# Substitutions in an antibody Fv directed at a DUF5615 domain-containing protein

The target is a bacterial DUF5615 domain-containing protein.

Target sequence: MRVLLDENLPRRLKRFFNEGVEVITVSERGWKGLKNGELLRVAQIEFEVFITTDKGIPYQQNLSLYSIAIIILEAKSNRFEDLSPLLPKIEETLQSIKVGQLIRVSS

Starting Fv: VH: QVQLVQSGAEVKKPGASVKVSCKASGYTFTDYVMHWVRQAPGQGLEWIGYIFPNIGRTYYNQKFKNRVTMTRDTSTSTAYMELSRLRSEDTAVYYCARLYEDDDYSDDNESIWGQGTTLTVSS VL: DIQMTQSPSSLSASVGDRVTITCKASQSIIDDGYNFLNWYQQKPGKAPKLLIYAGSSLASGVPSRFSGSGSGTDFTLTISPVQAEDFATYYCQQDFDLPDTFGAGTKLELK

Predicted starting complex, target first:
């Protein structure tokens, strides 16, 4: 499974995902600064899931038009210590999430 | 006064198990990953694995998989590492450490190590 | 696993010398301009101490005679000028991918 991390997430999260999840950042892929519609359009070609803290996506985008699933992380900050406790729920969600779904993960 | 205080030296026979403790103080134990590293006499540093105390998530170096178990008790801010089926080559000093980890919002740029626990495995 | 090849295994120097220690990763350990490479100093009977993080940034309280350079796969620790308290063993470490790995160490000895 190929997962894309939004550019505002701490890059060190990548190493703490379980084996079998290939994690790549927006910056690593060379897509830094793309607007959400453009980002989702290119990402859906290569990635199955996009992980972000951008709560605006469901209000900005018609998600039925995309073949990528979205996980929105809800934490008090984008710091590693606030996001990493969500990892078990993220990985649980990755096992069941389907194309075009948007799921919110919080503590 | 951030510190990590480890349990005392251990002498074990081959085939036995050891459990080393690491008590954290002076910082929020559940906010940081705890690493375990060992050093055989006259040798370099070897990473064993980590535990994230908040959620109990662990990762073990494959060299130690099936012989190592890491746990923690968040009520006492204590991490534990258990190594089973001991061999003479497991003779080493074992460290717990809060290693440096980059975070876009963090300005902490140091590492914190326990004093080390000497394990001797001999018949 | 990412192998960290460190050289030399030992070197001798006098107080006042410039010394360099190299570390090579078996694959690139950079992401978005951040090098996942740390340098540690260890004295006998003591736990390691962080000197350099992110390839080139000084850790808290580390004197400016220590410097790190390099990017991607090839990294260098420079000590200039060497002081009496700098005779120790130095390790590079990558934290890019699991498992974390260390170089074999470089022992800096008084000539």
């Amino acid at each position: 499974m190929r997962v894309l991390l939004d550019e505002n997430l701490p890059r060190r999260l990548k190493r703490f995902f379980n084996e079998g999840v290939e994690v790549i950042t927006v910056s690593e892929r060379g897509w830094k600064g793309l607007k959400n519609g453009e980002l989702l359009r290119v990402a859906q070609i290569e990635f199955e899931v996009f992980i972000t803290t951008d709560k605006g996506i469901p209000y900005q985008q018609n998600l039925s038009l995309y073949s990528i699933a979205i996980i929105i992380l809800e934490a008090k900050s984008n710091r590693f210590e606030d996001l990493s406790p969500l990892l078990p729920k993220i990985e649980e969600t990755l096992q069941s999430i389907k194309v075009g779904q948007l799921i919110r993960v919080s503590s | 006064q951030v510190q990590l205080v480890q349990s005392g030296a251990e002498v074990k026979k081959p085939g036995a198990s050891v459990k080393v403790s690491c008590k954290a103080s002076g910082y929020t134990f559940t906010d940081y990953v705890m690493h375990w590293v060992r050093q055989a006499p006259g040798q370099g540093l070897e990473w064993i694995g980590y535990i994230f105390p908040n959620i109990g998530r662990t990762y073990y170096n494959q060299k130690f998989k099936n012989r190592v178990t890491m746990t923690r008790d968040t009520s006492t801010s204590t991490a534990y590492m258990e190594l089973s089926r001991l061999r003479s080559e497991d003779t080493a000093v074992y460290y717990c450490a809060r290693l440096y980890e980059d975070d876009d919002y963090s300005d902490d740029n140091e590492s914190i190590w326990g004093q080390g626990t000497t394990l001797t495995v001999s018949s | 696993d990412i192998q960290m090849t460190q050289s030399p295994s030992s070197l001798s120097a006098s107080v006042g010398d410039r010394v360099t220690i190299t570390c090579k990763a078996s694959q690139s350990i950079i992401d978005d301009g951040y090098n996942f490479l740390n340098w540690y100093q260890q004295k006998p009977g003591k736990a390691p101490k962080l000197l350099i993080y992110a390839g080139s940034s000084l850790a808290s309280g580390v004197p400016s005679r220590f410097s790190g350079s390099g990017s991607g796969t090839d990294f260098t620790l420079t000590i200039s000028p060497v002081q009496a308290e700098d005779f120790a063993t130095y390790y590079c470490q990558q934290d890019f991918d699991l498992p974390d790995t260390f170089g074999a160490g470089t022992k800096l000895e008084l000539k």

All structures and effects described here are computed predictions, and none has been confirmed by experiment.

## Step 1. H:D102H

The substitution H:D102H in CDR-H3 is predicted to be strongly favorable for binding. (H: and L: mark the heavy and light chains, target residues have no prefix, and each chain is numbered sequentially.)

The aspartate forms a salt bridge with R11 and a backbone hydrogen bond to R12, whereas the histidine only grazes R12. L:Y34 also leaves R11. The gains lie elsewhere: H:Y50 and H:D103 hydrogen-bond to the backbones of R15 and R11, respectively, and H:F52 settles against F16. The benefit thus seems to come from how the surrounding residues sit. This variant becomes the incumbent, the design on which further substitutions are made.

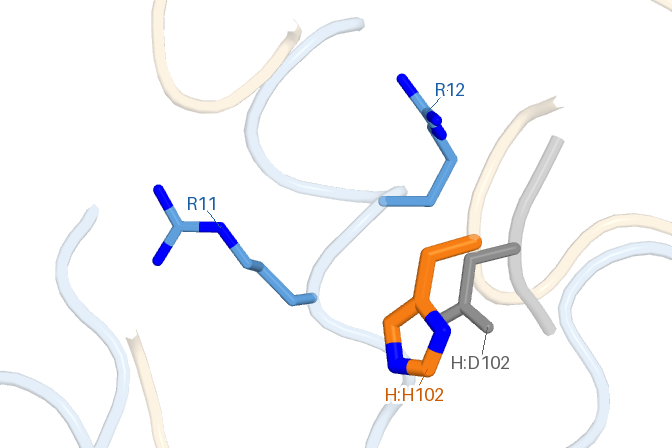
H:D102H beside R11 and R12, with the old side chain in gray, the new one in orange and target residues in blue. Dashes in these pictures mark polar contacts in a single prediction; some don't hold up in repeat predictions, and the text doesn't count them.

## Step 2. L:D31N

With L:D31N in CDR-L1, the modelled association deteriorates sharply. The aspartate, although close to the like charge of E28, pairs with R11 and hydrogen-bonds to S27. Asparagine keeps its size but lacks its charge, which suggests that the carboxylate matters here. The variant cannot be placed reliably on the target, so its contacts are unknown. The incumbent stands.

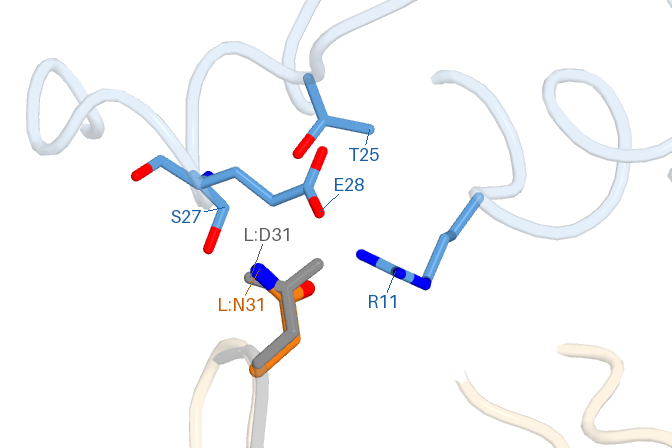
L:D31N, overlaid on the earlier design's pose, near R11, T25, S27 and E28.

## Step 3. L:F36Y and L:D95N

Carrying L:F36Y and L:D95N, the binder is expected to interact more strongly than the incumbent. Both positions keep their roles: the CDR-L1 ring rests on R11, and the CDR-L3 residue bonds to R15 through its own backbone.

The contacts shift in CDR-H3. H:Y105 trades packing against E81 for N78 and gains a hydrogen bond to the N8 backbone, while H:D103 releases P10 and the R11 backbone and approaches the like-charged E81. Neither substitution can be credited alone, and both are carried forward.

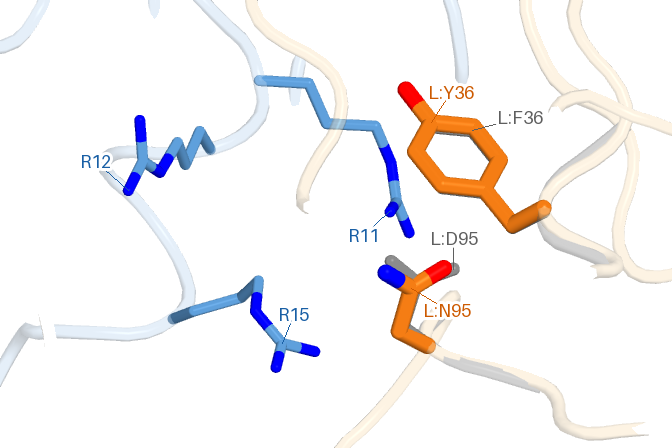
L:D95N and L:F36Y with R11, R12 and R15.

## Step 4. H:Y105L and L:F96A

Introducing H:Y105L and L:F96A greatly decreases predicted affinity. The CDR-H3 tyrosine lies against P10, N78 and R79 and bonds to the N8 backbone, but leucine scarcely reaches R79. In CDR-L3, alanine preserves the backbone hydrogen bond to R11 and gives up the ring's packing against it. Lost aromatic surface is a likely cause, though the share of each site is unresolved. Both rings stay.

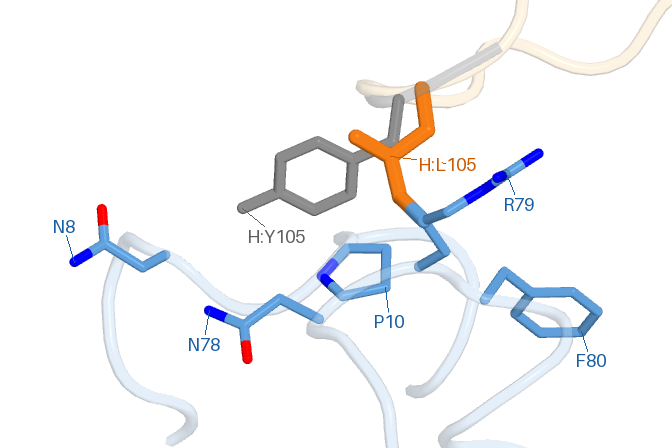
H:Y105L with N8, P10, N78, R79 and F80.

## Step 5. H:N54D and L:F96Y

The pair H:N54D and L:F96Y is computed to be about neutral for binding. In CDR-H2, asparagine and aspartate alike merely brush P85. In CDR-L3, tyrosine reproduces the phenylalanine's packing and backbone bond to R11, so its hydroxyl has no evident role. The salt bridge from L:D31 to R11 disappears without an apparent net cost. Neither substitution is adopted.

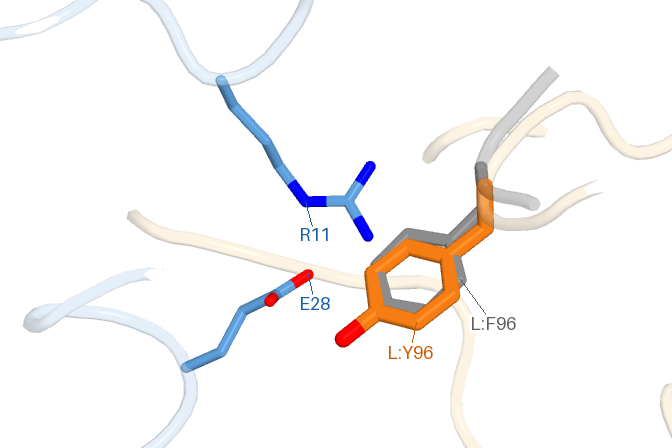
L:F96Y beside R11 and E28.

## Step 6. H:D104W

With H:D104W in CDR-H3, the predicted association weakens. The aspartate only skims L9, P10 and R11, and the much larger tryptophan finds no more than a glancing contact with R12. H:Y105 loses its bond to the N8 backbone, a loss apparently not offset by H:D103 moving clear of E81. The indole may disturb the loop without finding a surface of its own to cover. H:D104 is retained.

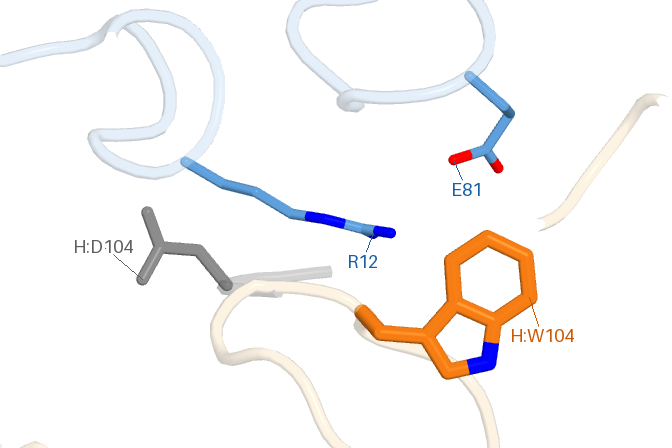
H:D104W near R12 and E81, with the old binder overlaid on the new pose.

## Step 7. L:N95Y

Carrying L:N95Y, the binder roughly matches the incumbent in modelled binding strength. Both residues hydrogen-bond to R15 through the binder's main chain, which probably explains why the larger side chain makes little difference. H:D103 again moves away from E81, with no clear benefit. The incumbent keeps its asparagine.

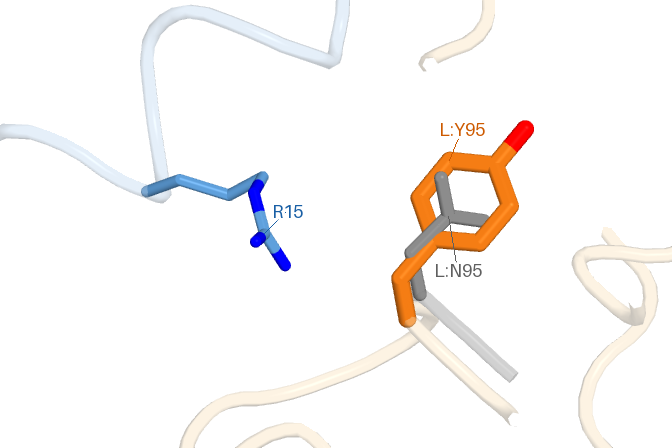
L:N95Y beside R15.

## Step 8. L:L98I

Introducing L:L98I into CDR-L3 lowers the computed affinity. Both isomers lie against R15, so the contacts do not explain the result. Branching nearer the backbone may give isoleucine a poorer fit, but this is conjecture. Leucine remains.

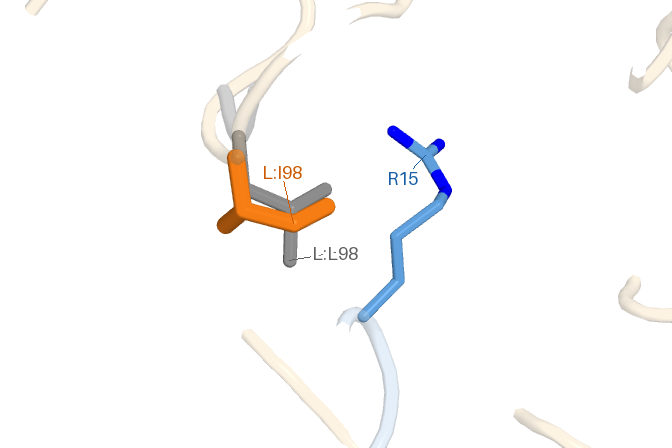
L:L98I beside R15.

## Step 9. L:D31R

The predicted effect of L:D31R is strongly unfavorable for binding. The incumbent's aspartate rests against R11, pairs with its charge and hydrogen-bonds to S27. Arginine would bring a long, positive side chain next to R11, making repulsion or crowding plausible. No dependable pose emerges against which to check that reading, and the substitution is dropped.

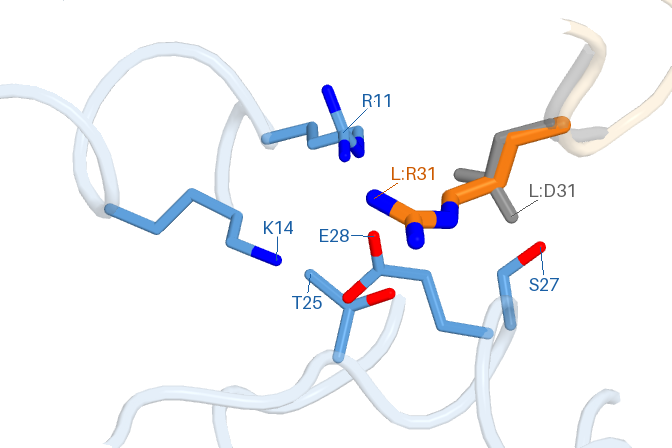
L:D31R, overlaid on the earlier design's pose, near R11, K14, T25, S27 and E28.

## Step 10. H:R57G

With H:R57G in CDR-H2, the association is expected to deteriorate severely. The arginine hydrogen-bonds to N18 and the F16 backbone and forms a salt bridge with E91. Glycine makes no lasting contact.

The loss spreads as H:Y50 leaves F16 and H:F52 leaves F80 and S84, although H:E101 gains packing against R15. The arginine's reach and charge appear to anchor the loop, holding its aromatic neighbors against the target. It stays in place.

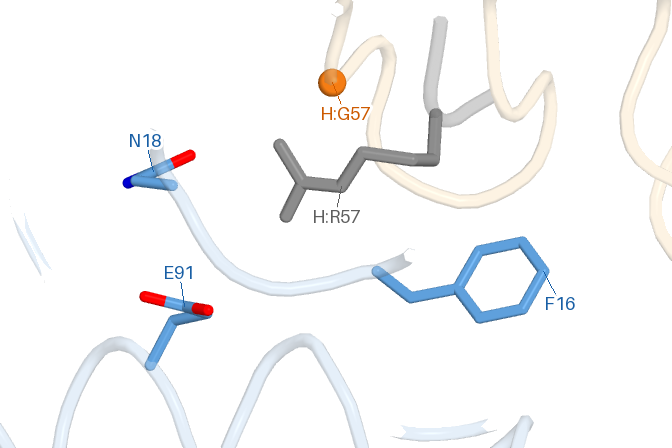
H:R57G with F16, N18 and E91.

## Step 11. L:D31N and L:L98E

Carrying L:D31N and L:L98E, the binder forms a weaker predicted interaction than the incumbent. The glutamate maintains packing against R15 and adds a salt bridge to it. The asparagine, however, loses the aspartate's bonds and only skirts R11, S27 and E28. Elsewhere, L:Y36 leaves R11 and H:Y59 leaves E19, while H:D31 meets E81 and H:Y50 leans on R15.

The decline is milder than for L:D31N alone in step 2. The new salt bridge may compensate in part, but the incumbent has also changed since then. Neither substitution is kept.

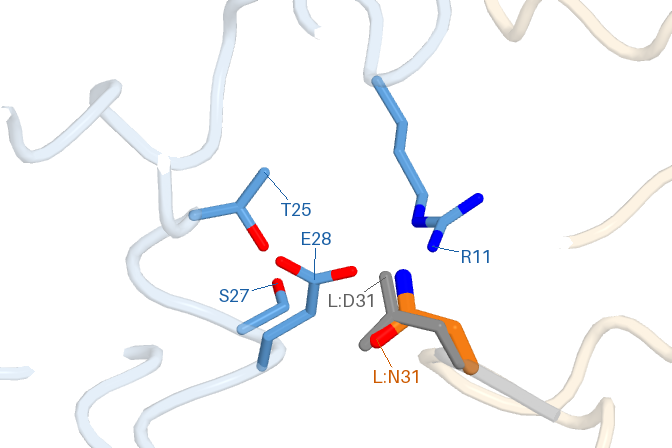
L:D31N with R11, T25, S27 and E28.

## Step 12. H:F52L

Introducing H:F52L into CDR-H2 greatly increases predicted affinity. The phenylalanine lies against F80 and the polar S84, whereas leucine contacts both F16 and F80. H:V33 now reaches F80 as well. A smaller, nonplanar side chain seems to let the heavy chain fit more closely over these target rings.

H:D31 comes up against the like-charged E81 as H:D103 withdraws from it. L:D31 loses its salt bridge to R11, so that bond alone is unlikely to explain the aspartate's value. The variant becomes the incumbent.

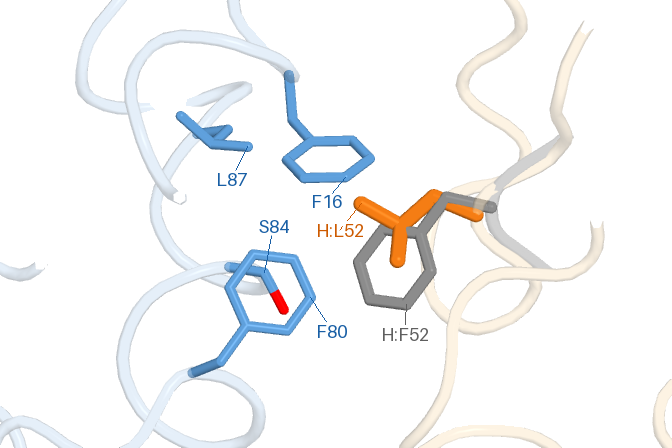
H:F52L with F16, F80, S84 and L87.

## Step 13. H:S106A

The modelled effect of H:S106A in CDR-H3 is essentially neutral for binding. Serine has only a marginal contact with R79, and alanine has no persistent one, so the hydroxyl appears to contribute little. The incumbent is unchanged.

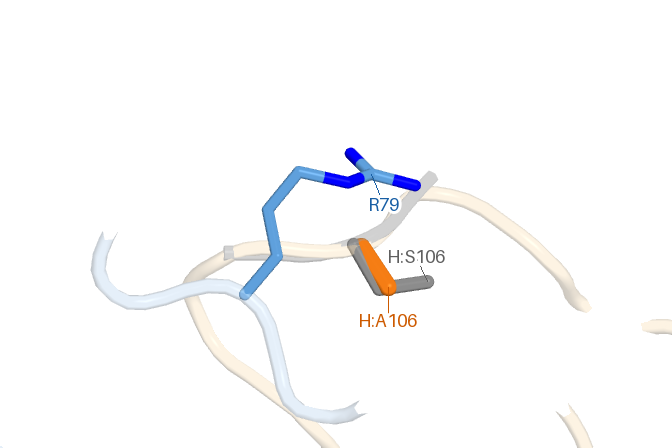
H:S106A near R79.

## Step 14. L:D31Y and L:D97Y

With L:D31Y and L:D97Y, the computed association deteriorates. L:Y31 spreads over R11, S27 and E28 and makes a backbone bond to R11, but lacks the aspartate's hydrogen bond to S27. L:Y97 forfeits a salt bridge to R11 and hardly reaches R15.

R11 gains polar partners in H:H102, H:D104 and L:D32, yet loses the L:Y36 ring and the L:F96 backbone bond. L:D32 also stops packing against K32. This rearrangement seems to cost more than is gained by removing two acids near E28, though neither substitution can be singled out. Both are set aside.

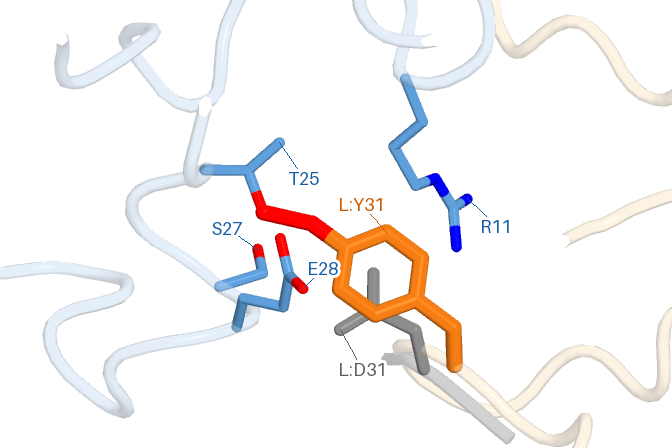
L:D31Y with R11, T25, S27 and E28.

## What the target asks of a binder

The best design of the series is that of step 12. It carries H:F52L, H:D102H, L:F36Y and L:D95N, has a confidently modelled interface, and is predicted to bind far better than the starting Fv.

Final Fv: VH: QVQLVQSGAEVKKPGASVKVSCKASGYTFTDYVMHWVRQAPGQGLEWIGYILPNIGRTYYNQKFKNRVTMTRDTSTSTAYMELSRLRSEDTAVYYCARLYEHDDYSDDNESIWGQGTTLTVSS VL: DIQMTQSPSSLSASVGDRVTITCKASQSIIDDGYNYLNWYQQKPGKAPKLLIYAGSSLASGVPSRFSGSGSGTDFTLTISPVQAEDFATYYCQQNFDLPDTFGAGTKLELK

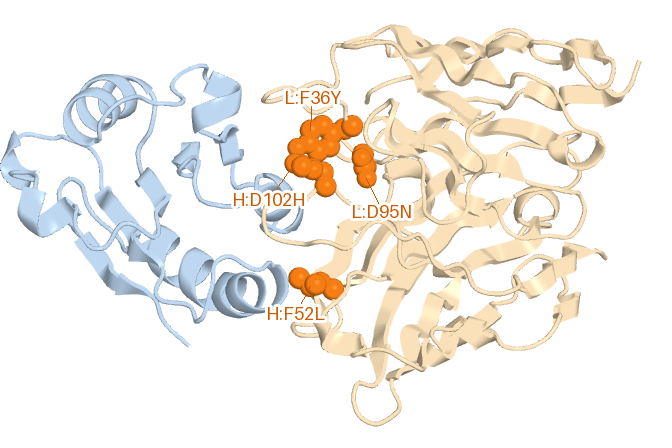
The whole final complex, with the target in pale blue, the binder in pale orange and side chains that differ from the start as orange spheres.

The predictions favor acidic side chains around the target's arginines: L:D97 at R11, H:E101 and H:D103 at R12, and H:E101 and L:D100 at R15. Packing complements these charges, with the rings of L:Y36 and L:F96 on R11 and L:L98 on R15. Aspartate is preferred at L:31, where every variant that replaces it fares worse. A salt bridge is no guarantee, however, since histidine far outperforms aspartate at H:102.

Over F16 and F80, the models favor a compact hydrophobic residue, H:L52, flanked by H:V33 and H:Y50. They also favor the long, basic H:R57 reaching N18 and E91, and probably an aromatic residue at H:105 against P10, N78 and R79.

The changes tried at H:54 and H:106, and tyrosine at L:95 or L:96, are predicted to matter little. The predictions argue against stripping the side chain from H:57, removing the rings at H:105 and L:96 together, neutralizing or reversing the charge at L:31, and placing tryptophan at H:104 or isoleucine at L:98.